# Recognizing a Mixed Polar and Nonpolar Surface on a Listeria DUF4352 Protein

A surface that mixes charged groups, hydrocarbon side chains and exposed backbone poses a problem of matching. Covering a nonpolar group releases water favorably, but covering a polar one is costly unless a new partner replaces that water. The site considered here, on a DUF4352 domain-containing protein from Listeria, presents all of these groups close together, many of them on loops.

Target sequence: MASVSLLVGCSQASTEKQESKKETTKYEKPEVAKYEKQDANNFFLNVEKVESAKSKGDKTKVIVTMSMKNNSSETQDIGAIDFEMKAGDKTYDVDPNSIAFGQPVKAGETLKGDVTFVVPDSVKEAKVMYKPQKESLAEWTIKIQ

Starting binder, a 66-residue miniprotein: MLERLLRFFKEPDYRNEKFAKFLIKFIESLVEEGKTKEEIKKIVKKKFPYQDKDMLDEFVDEFFKQ

Co-folded model of the target and the binder:
């Protein structure tokens, strides 16, 4: 009769897999930025989320998740090329290596997509602008972590 | 180079000029990565699936002219 008690003692007795130590993660929740919805060019525009990640060369990649509802009765184009970022005196175009482009949105439909910028690490606050033309039609001030 | 490339758009307005500038920068980055002209055509058409494919091919061809 081989004893099977070897399984019980040394393995993962249930005593220690508790958990979950967790740590003081009180500040890990993302800051839910409350960005005002804006009407421009017959779109309802909403910044749903702003995220950042380290990039190469002391740069930060800023990812702005946009919700863009077409409130007109006609199909209209909108995409990442319609957005710019301004920090201080510098203006930044969308990152050419991101997946962002203009596309048609049918009447009453919503496009959600990411608009990505690459800025120096020193940039902590910027303005995202909806600019399908020379004049900015909507703006949001964002904080970059 | 931008003025030559803008003629592939019916109406080169502010928005189309921005797209042309964006596309130039995107193509330049692919050239720096060592992509060939034919590879760039494929990549560009995949990245911009809602753009006219013939226009994108012509844009890339013109980009590579002297």
């Amino acid at each position: 009769m081989a004893s099977v008690s070897l399984l019980v003692g040394c393995s993962q007795a249930s005593t220690e897999k508790q958990e979950s130590k967790k740590e003081t993660t009180k500040y890990e929740k993302p800051e839910v930025a409350k960005y005002e919805k804006q009407d421009a060019n017959n779109f309802f525009l909403n910044v749903e989320k702003v995220e950042s990640a380290k990039s190469k060369g002391d740069k930060t990649k800023v990812i702005v998740t946009m919700s863009m509802k077409n409130n007109s009765s006609e199909t209209q184009d909108i995409g990442a090329i319609d957005f710019e970022m301004k920090a201080g005196d510098k203006t930044y175009d969308v990152d050419p290596n991101s997946i962002a482009f203009g596309q048609p949105v049918k009447a009453g439909e919503t496009l959600k997509g990411d608009v990505t910028f690459v800025v120096p690490d020193s940039v902590k606050e910027a303005k995202v602008m909806y600019k399908p033309q020379k004049e900015s039609l909507a703006e949001w001030t964002i904080k970059i972590q | 180079m931008l003025e030559r490339l803008l003629r592939f758009f019916k109406e080169p307005d502010y928005r189309n000029e921005k797209f042309a500038k964006f596309l130039i920068k995107f193509i330049e980055s692919l050239v720096e990565e060592g992509k060939t002209k034919e590879e760039i055509k494929k990549i560009v058409k995949k990245k911009f699936p809602y753009q006219d494919k013939d226009m994108l091919d012509e844009f890339v061809d013109e980009f590579f002219k002297q």

The binder's second helix lies across the site, bringing Tyr14, Arg15, Lys18 and Phe22 to the target, while Lys47, Phe48 and Tyr50 approach from the third helix and the loop after it. All structures and binding effects described here come from computation, not experiment. Each variant carries substitutions in the binder and is compared with the parent, the best design up to that point.

## Tyr14 to Trp, Arg15 to Ile, Phe19 to Leu

Tyr14 hydrogen-bonds to target Glu84 and lies along target residues Lys131 to Lys134. Arg15 forms a salt bridge with target Asp82, and Phe19 grazes target Ile81. The variant ranks lower and is set aside. Trp14 bonds to the target's Gln133 backbone instead of Glu84, Ile15 trades the salt bridge for contact with Ile81, and Leu19 remains peripheral. The lost polar pairings may be responsible.

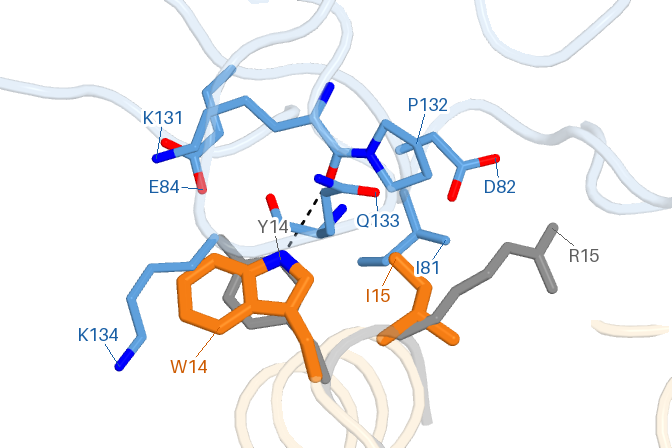
Tyr14 to Trp and Arg15 to Ile near target Ile81, Asp82, Glu84 and Lys131 to Lys134, with old side chains gray, new ones orange and target residues blue. In every panel, a dashed line is a polar contact in that particular model; the text follows the consensus of the predictions, so the two can differ.

## Arg7 to Lys, Phe26 to Lys, Phe48 to His

Arg7 has no lasting contact with the target, Phe26 brushes target Pro96 and Asn97, and Phe48 rests against target Phe101. Together, the substitutions are expected to enhance affinity, and this variant becomes the parent.

In an adjusted pose, Lys26 hydrogen-bonds to the backbone of target Pro96 and Ser98, while Lys47 gives up its bond to Ser98. Lys7 stays clear of the target, and His48 skims target Ala100. An amine suits exposed carbonyls as a phenyl ring cannot, making Lys26 a plausible, though unproven, source of the gain.

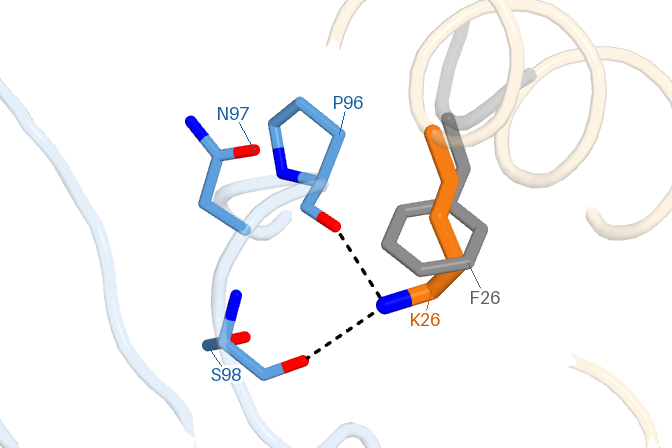
Phe26 to Lys beside target Pro96, Asn97 and Ser98.

## Ser29 to Gly

In the new parent, Ser29 hydrogen-bonds to target Asn97. Predicted affinity is essentially unchanged with glycine, so serine stays. The binder repositions and the contact disappears, suggesting that this bond is worth little more than the bonds to water it replaces.

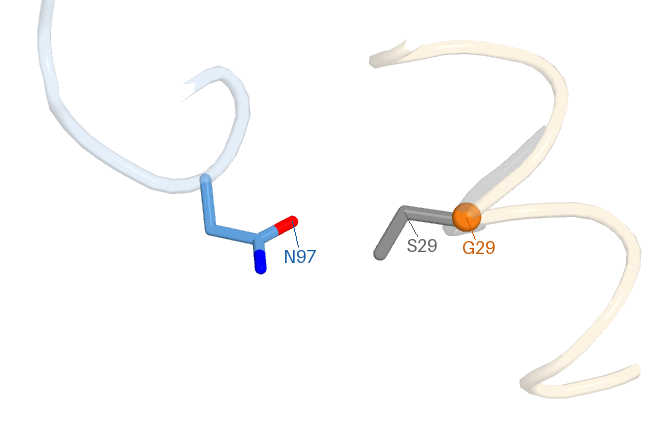
Ser29 to Gly beside target Asn97.

## Tyr14 to Arg, Tyr50 to Asp

Tyr14 now hydrogen-bonds to target Lys131 and lies along Pro132 to Lys134, while Tyr50 covers target Gln103 and Pro104. This variant ranks far lower and is dropped. No reliable binding arrangement emerges, so new contacts cannot be assigned. Losing both aromatic surfaces, or bringing arginine near the target's lysines, could account for the result.

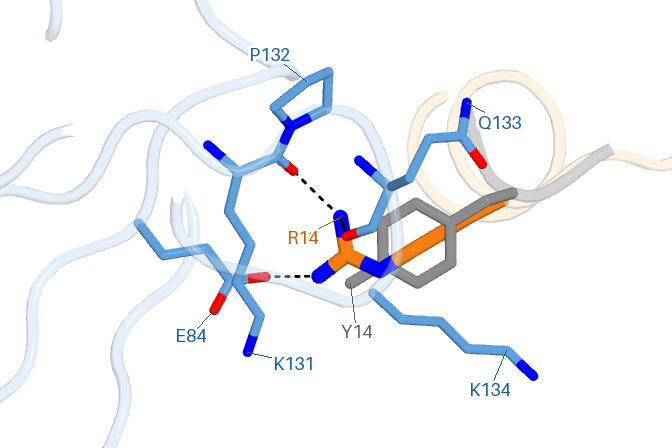
Tyr14 to Arg near target Glu84 and Lys131 to Lys134.

## Tyr14 to Trp, Phe19 to Lys, Tyr50 to Ala

The same tyrosines are replaced, along with Phe19 at the fringe of target Ile81. Predicted affinity is lower, and the parent stands. Trp14 bonds to the target's Gln133 backbone rather than Lys131, Lys19 leans on Ile81, and Ala50 scarcely reaches target Gly102 and Gln103. Arg15 gains a salt bridge to target Asp77 as the binder moves, but this apparently cannot offset the other changes.

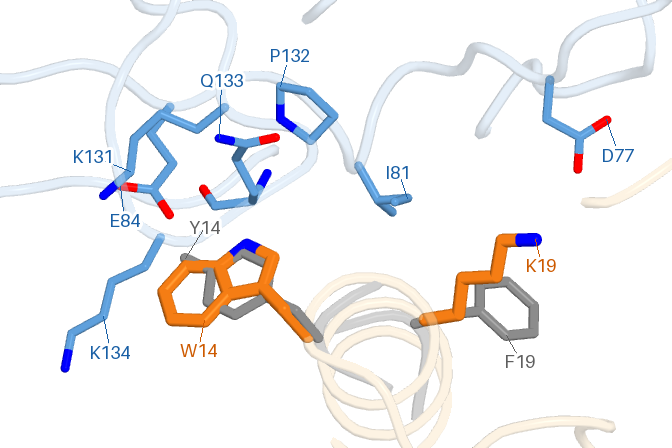
Tyr14 to Trp and Phe19 to Lys with target Asp77, Ile81, Glu84 and Lys131 to Lys134.

## Phe19 to Val

Here Phe19, with its light touch on target Ile81, changes alone. Valine is expected to reduce affinity and is not kept. It contacts both Ile81 and Phe101 of the target, but the binder shifts and Lys26 loses its bond to the Pro96 backbone. Closer local contact may come at the expense of alignment elsewhere.

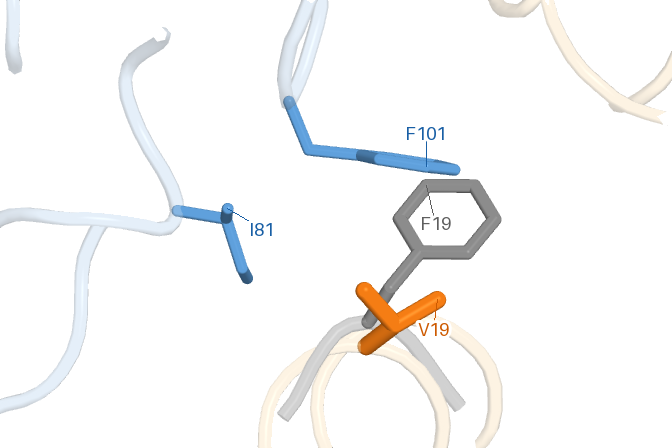
Phe19 to Val with target Ile81 and Phe101.

## Tyr14 to His, Lys47 to Leu, His48 to Val

Tyr14 is bonded to target Lys131, while Lys47 and His48 lightly touch target Ile99 and Ala100, respectively. The combination ranks far lower and is discarded. In the altered pose, His14 keeps the neighboring contacts but bonds to the target's Gln133 backbone instead. Leu47 settles against Ile99, and Val48 loses touch with the target. The missing tyrosine hydroxyl is one possible cause among several.

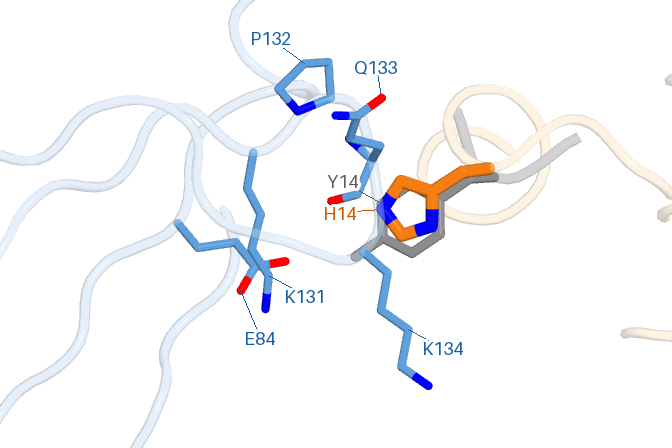
Tyr14 to His near target Glu84 and Lys131 to Lys134.

## Arg15 to Tyr, Lys18 to Phe

Arg15 pairs with target Asp82 and touches Pro132. Lys18 pairs with target Glu84 and hydrogen-bonds to the Ile81 backbone. With aromatic residues at both positions, predicted affinity is much lower, and the parent is retained. The variant has no dependable placement on the target, probably because neutral rings cannot compensate the carboxylates as the cations did.

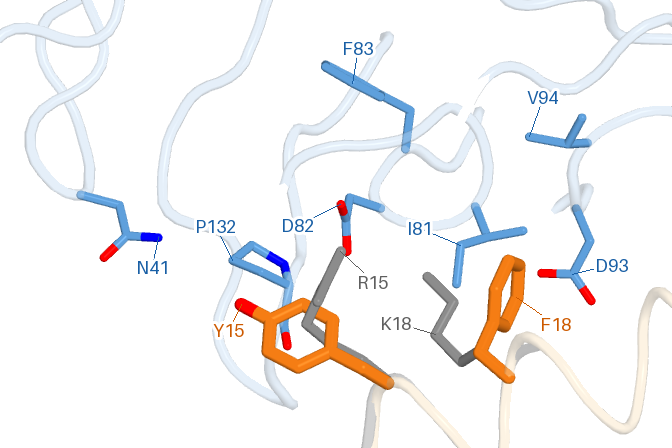
Arg15 to Tyr and Lys18 to Phe, overlaid on the parent's pose, with target Ile81, Asp82, Phe83, Asp93, Val94 and Pro132.

## Lys25 to Pro

Lys25 lies against target Pro96. The proline variant ranks lower and goes no further. Contact with Pro96 persists, although the binder moves. Proline lacks the amide hydrogen needed within a helix, so it may distort the segment that carries most of the interface.

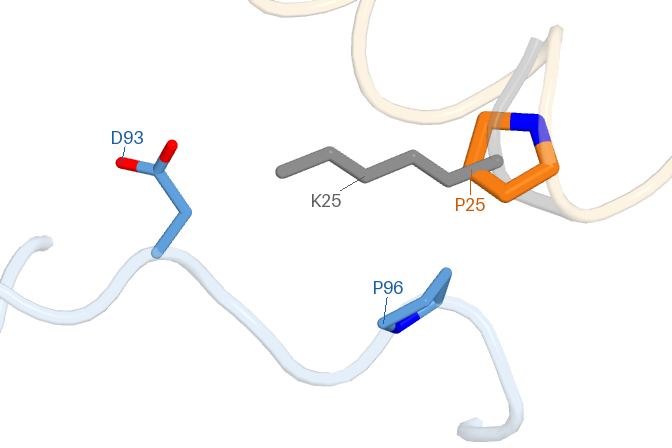
Lys25 to Pro with target Asp93 and Pro96.

## Phe19 to Tyr

This substitution adds a hydroxyl to the ring that grazes target Ile81. It is expected to reduce affinity, so phenylalanine remains. Tyr19 makes fuller contact with Ile81 in a shifted pose. The contacts do not explain the loss, though both tyrosine and valine may disturb how the helix sits.

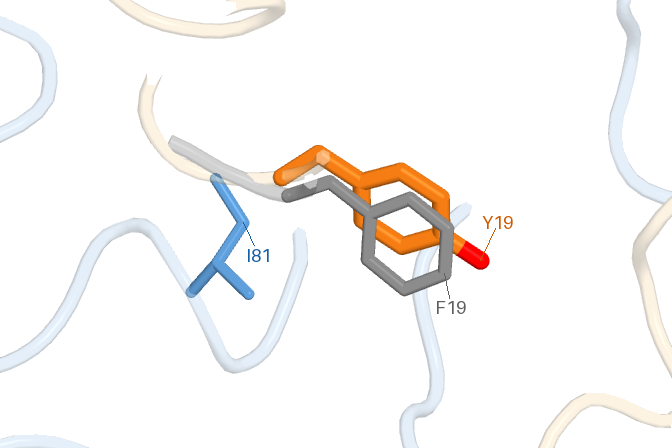
Phe19 to Tyr beside target Ile81, with the parent overlaid on the variant's pose.

## Phe22 to Leu, Lys47 to Arg

Phe22 contacts target Ile81, Pro96 and Ala100, and Lys47 just reaches target Ile99. The variant ranks higher, and both substitutions pass into a new parent.

Leu22 fits against target Val94, Pro96 and Phe101, while the backbone of Arg47 hydrogen-bonds to that of target Ala100. As the binder resettles, Arg15 gains a salt bridge to target Asp77 and Lys18 bonds to the target's Phe83 backbone, although Ser29 loses its bond. The smaller leucine may let the helix seat better, but its effect cannot be separated from that of Arg47.

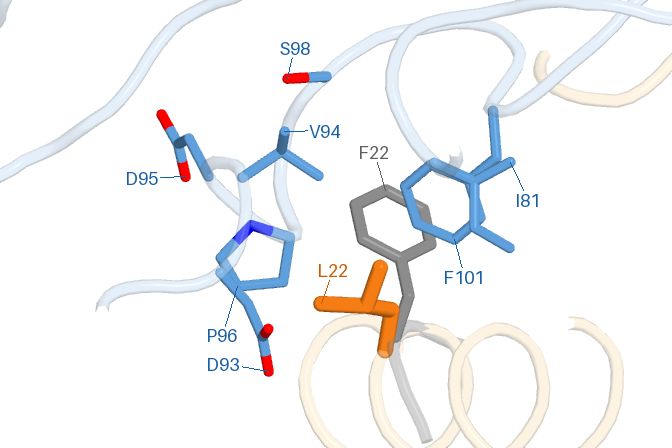
Phe22 to Leu among target Ile81, Asp93 to Pro96, Ser98 and Phe101.

## Tyr14 to Trp, Arg15 to Gly

Tyr14 now hydrogen-bonds to both Glu84 and Lys131 of the target, and Arg15 bridges target Asp77 and Asp82. Replacing them is expected to reduce affinity sharply, and the variant is rejected. Its position on the target is uncertain. Tryptophan cannot both donate and accept hydrogen bonds as a hydroxyl does, and glycine removes a charge while probably loosening the helix.

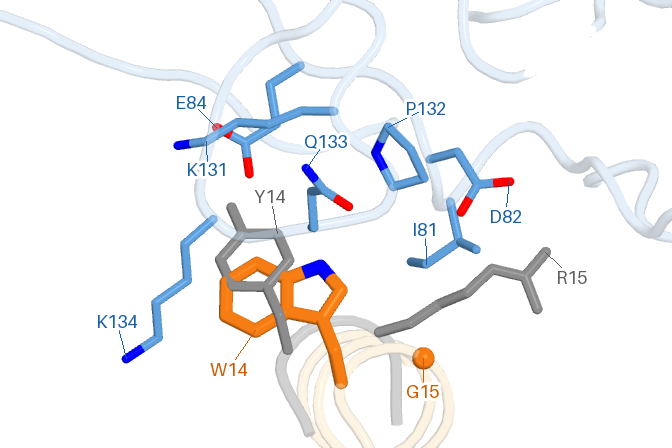
Tyr14 to Trp and Arg15 to Gly near target Ile81, Asp82, Glu84 and Lys131 to Lys134.

## Lys25 to Tyr, Lys26 to Arg, His48 to Phe

Lys25 touches target Pro96, Lys26 bonds to the target backbone at Pro96 and Ser98, and His48 now meets target Phe101. Predicted affinity is far lower, leaving the parent in place. Tyr25 still contacts Pro96, but Arg26 loses the backbone bonds and Phe48 only skims target Ile99. The displaced binder also loses the bridge from Arg15 to target Asp77. The broad guanidinium group may fit poorly where a compact amine did, although the new rings could also contribute.

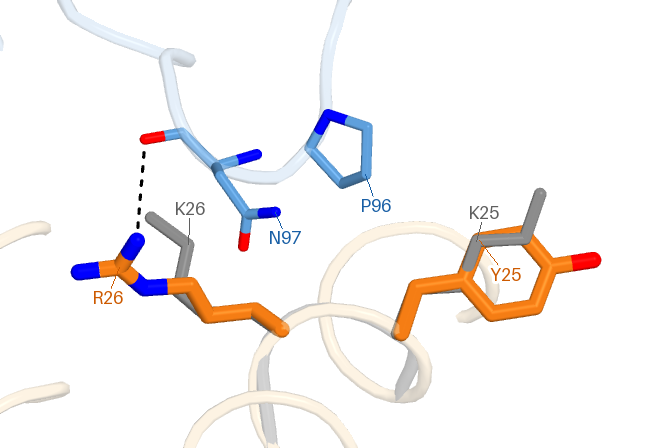
Lys26 to Arg and Lys25 to Tyr beside target Pro96 and Asn97, with the parent overlaid on the variant's pose.

## Tyr14 to His, Phe19 to Gly

Tyr14 links target Glu84 and Lys131, and Phe19 in this parent rests against target Ile81 and Phe101. The variant ranks far below the parent and is not pursued. His14 keeps contact with target Gln133 and Lys134 but loses the hydrogen bonds, while Gly19 hardly reaches its neighbors. Leu22 also loses Phe101, and Lys26 its bond to target Ser98, suggesting a general loosening that a new bond from Asp13 to Gln133 does not repair.

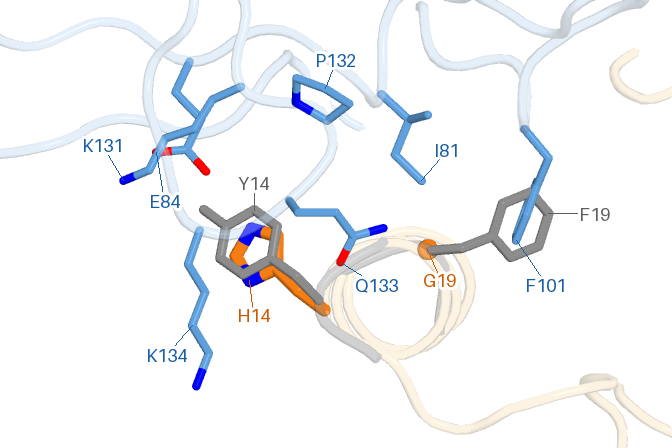
Tyr14 to His and Phe19 to Gly with target Ile81, Glu84, Phe101 and Lys131 to Lys134.

## Tyr14 to Lys, Leu22 to Phe

Tyr14 holds the same hydrogen bonds, and Leu22 sits among target Val94, Pro96 and Phe101. Much lower affinity is predicted, so neither substitution is kept. No trustworthy complex is obtained. Earlier parents accommodate Phe22, which casts more suspicion on Lys14, a cation introduced near the target's Lys131 and Lys134.

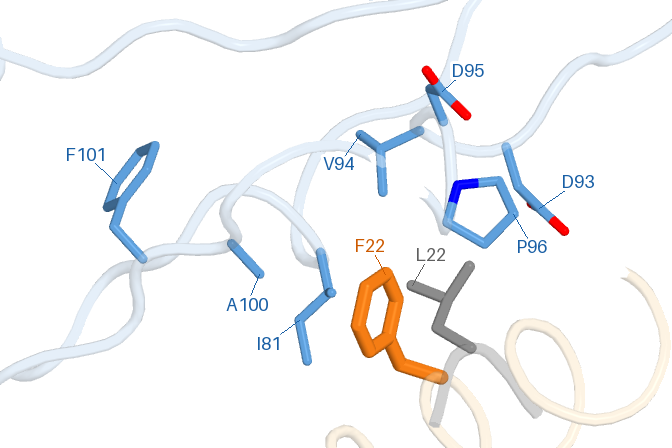
Leu22 to Phe among target Ile81, Asp93 to Pro96, Ala100 and Phe101.

## Leu23 to Val

Leu23 makes only glancing contact with target Phe101. Valine here ranks far lower, and leucine is retained. Val23 no longer touches the target, and both Phe19 and Leu22 lose contact with Phe101. Shorter, beta-branched and less suited to a helix, valine may fail to support these neighbors. A residue can evidently matter more than its direct contacts suggest.

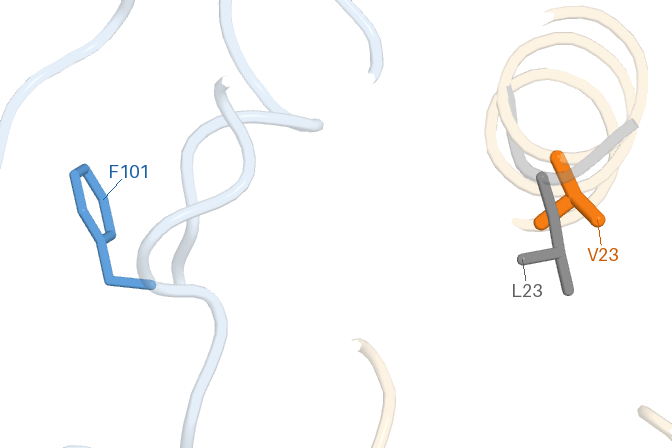
Leu23 to Val near target Phe101.

## Tyr14 to Gln, Phe19 to Leu, Arg47 to Ser

These substitutions replace the tyrosine bonded to target Glu84 and Lys131, the ring against target Ile81 and Phe101, and the residue whose backbone pairs with target Ala100. They are expected to reduce affinity greatly and are not carried forward. The binding geometry is unresolved, so the cause is unclear, though shrinking side chains in several parts of the interface could be enough.

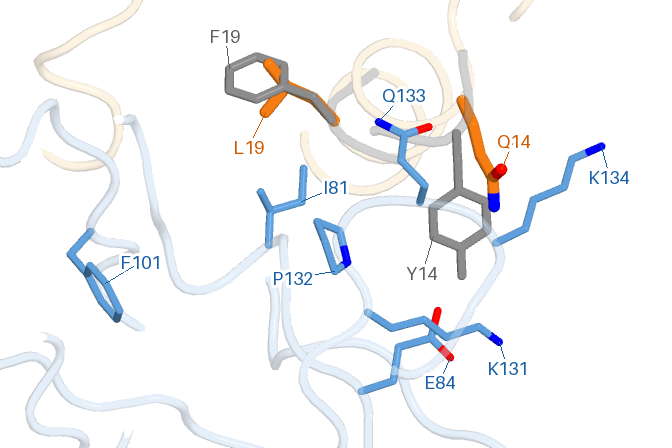
Tyr14 to Gln and Phe19 to Leu with target Ile81, Glu84, Phe101 and Lys131 to Lys134.

## Lys25 to Ala

Lys25 contacts target Pro96 without forming a salt bridge. Predicted affinity is higher with alanine, which is adopted. Ala25 preserves the contact, and Tyr50 gains one with target Ala100. A methyl group appears sufficient here, and alanine, unlike proline, favors the helix.

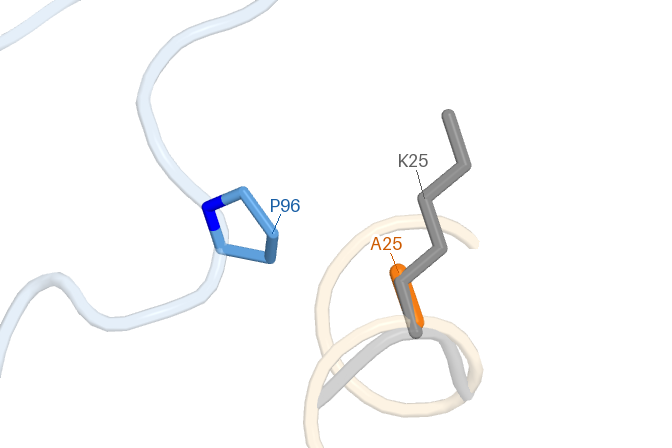
Lys25 to Ala beside target Pro96.

## The resulting design

The Ala25 variant is the best overall. It ranks far higher than the starting binder and has a confidently modelled interface. It carries Arg7 to Lys, Phe22 to Leu, Lys25 to Ala, Phe26 to Lys, Lys47 to Arg and Phe48 to His.

Final sequence: MLERLLKFFKEPDYRNEKFAKLLIAKIESLVEEGKTKEEIKKIVKKRHPYQDKDMLDEFVDEFFKQ

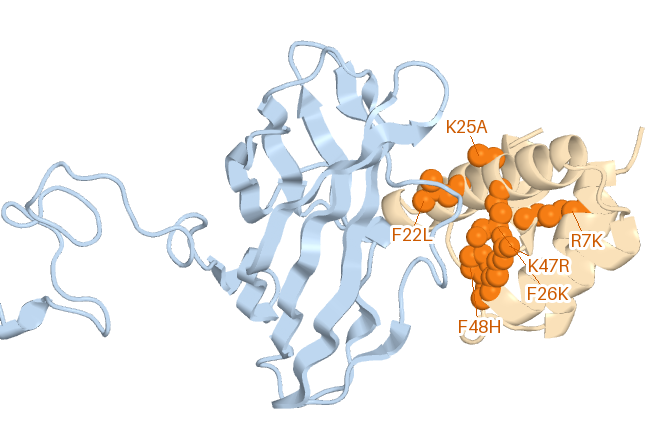
The whole final complex, with the target pale blue, the binder pale orange and side chains that differ from the start as orange spheres.

## What the site asks of a binder

The predictions favor a helix whose chemistry changes along its length. At one end, Tyr14 offers a hydroxyl to target Glu84 and Lys131, and the cations Arg15 and Lys18 meet target Asp77, Asp82 and Glu84. Every variant replacing any of these ranks lower, though always with more than one substitution.

In the middle, the models favor nonpolar Phe19 and Leu22 against the target patch of Ile81, Val94, Pro96 and Phe101, with Leu23 in apparent support. Farther along, they favor a small helix-forming residue at position 25 and a lysine at 26 that reaches the backbone of target Pro96 and Ser98. Arg47, His48 and Tyr50 extend the interface over target Ala100 to Pro104, though their individual contributions are not isolated.

The predictions argue against removing the tyrosine hydroxyl or the paired charges, placing proline at position 25, or substituting valine at 19 or 23. They also give little reason to add a local contact if it displaces the helix from its other partners.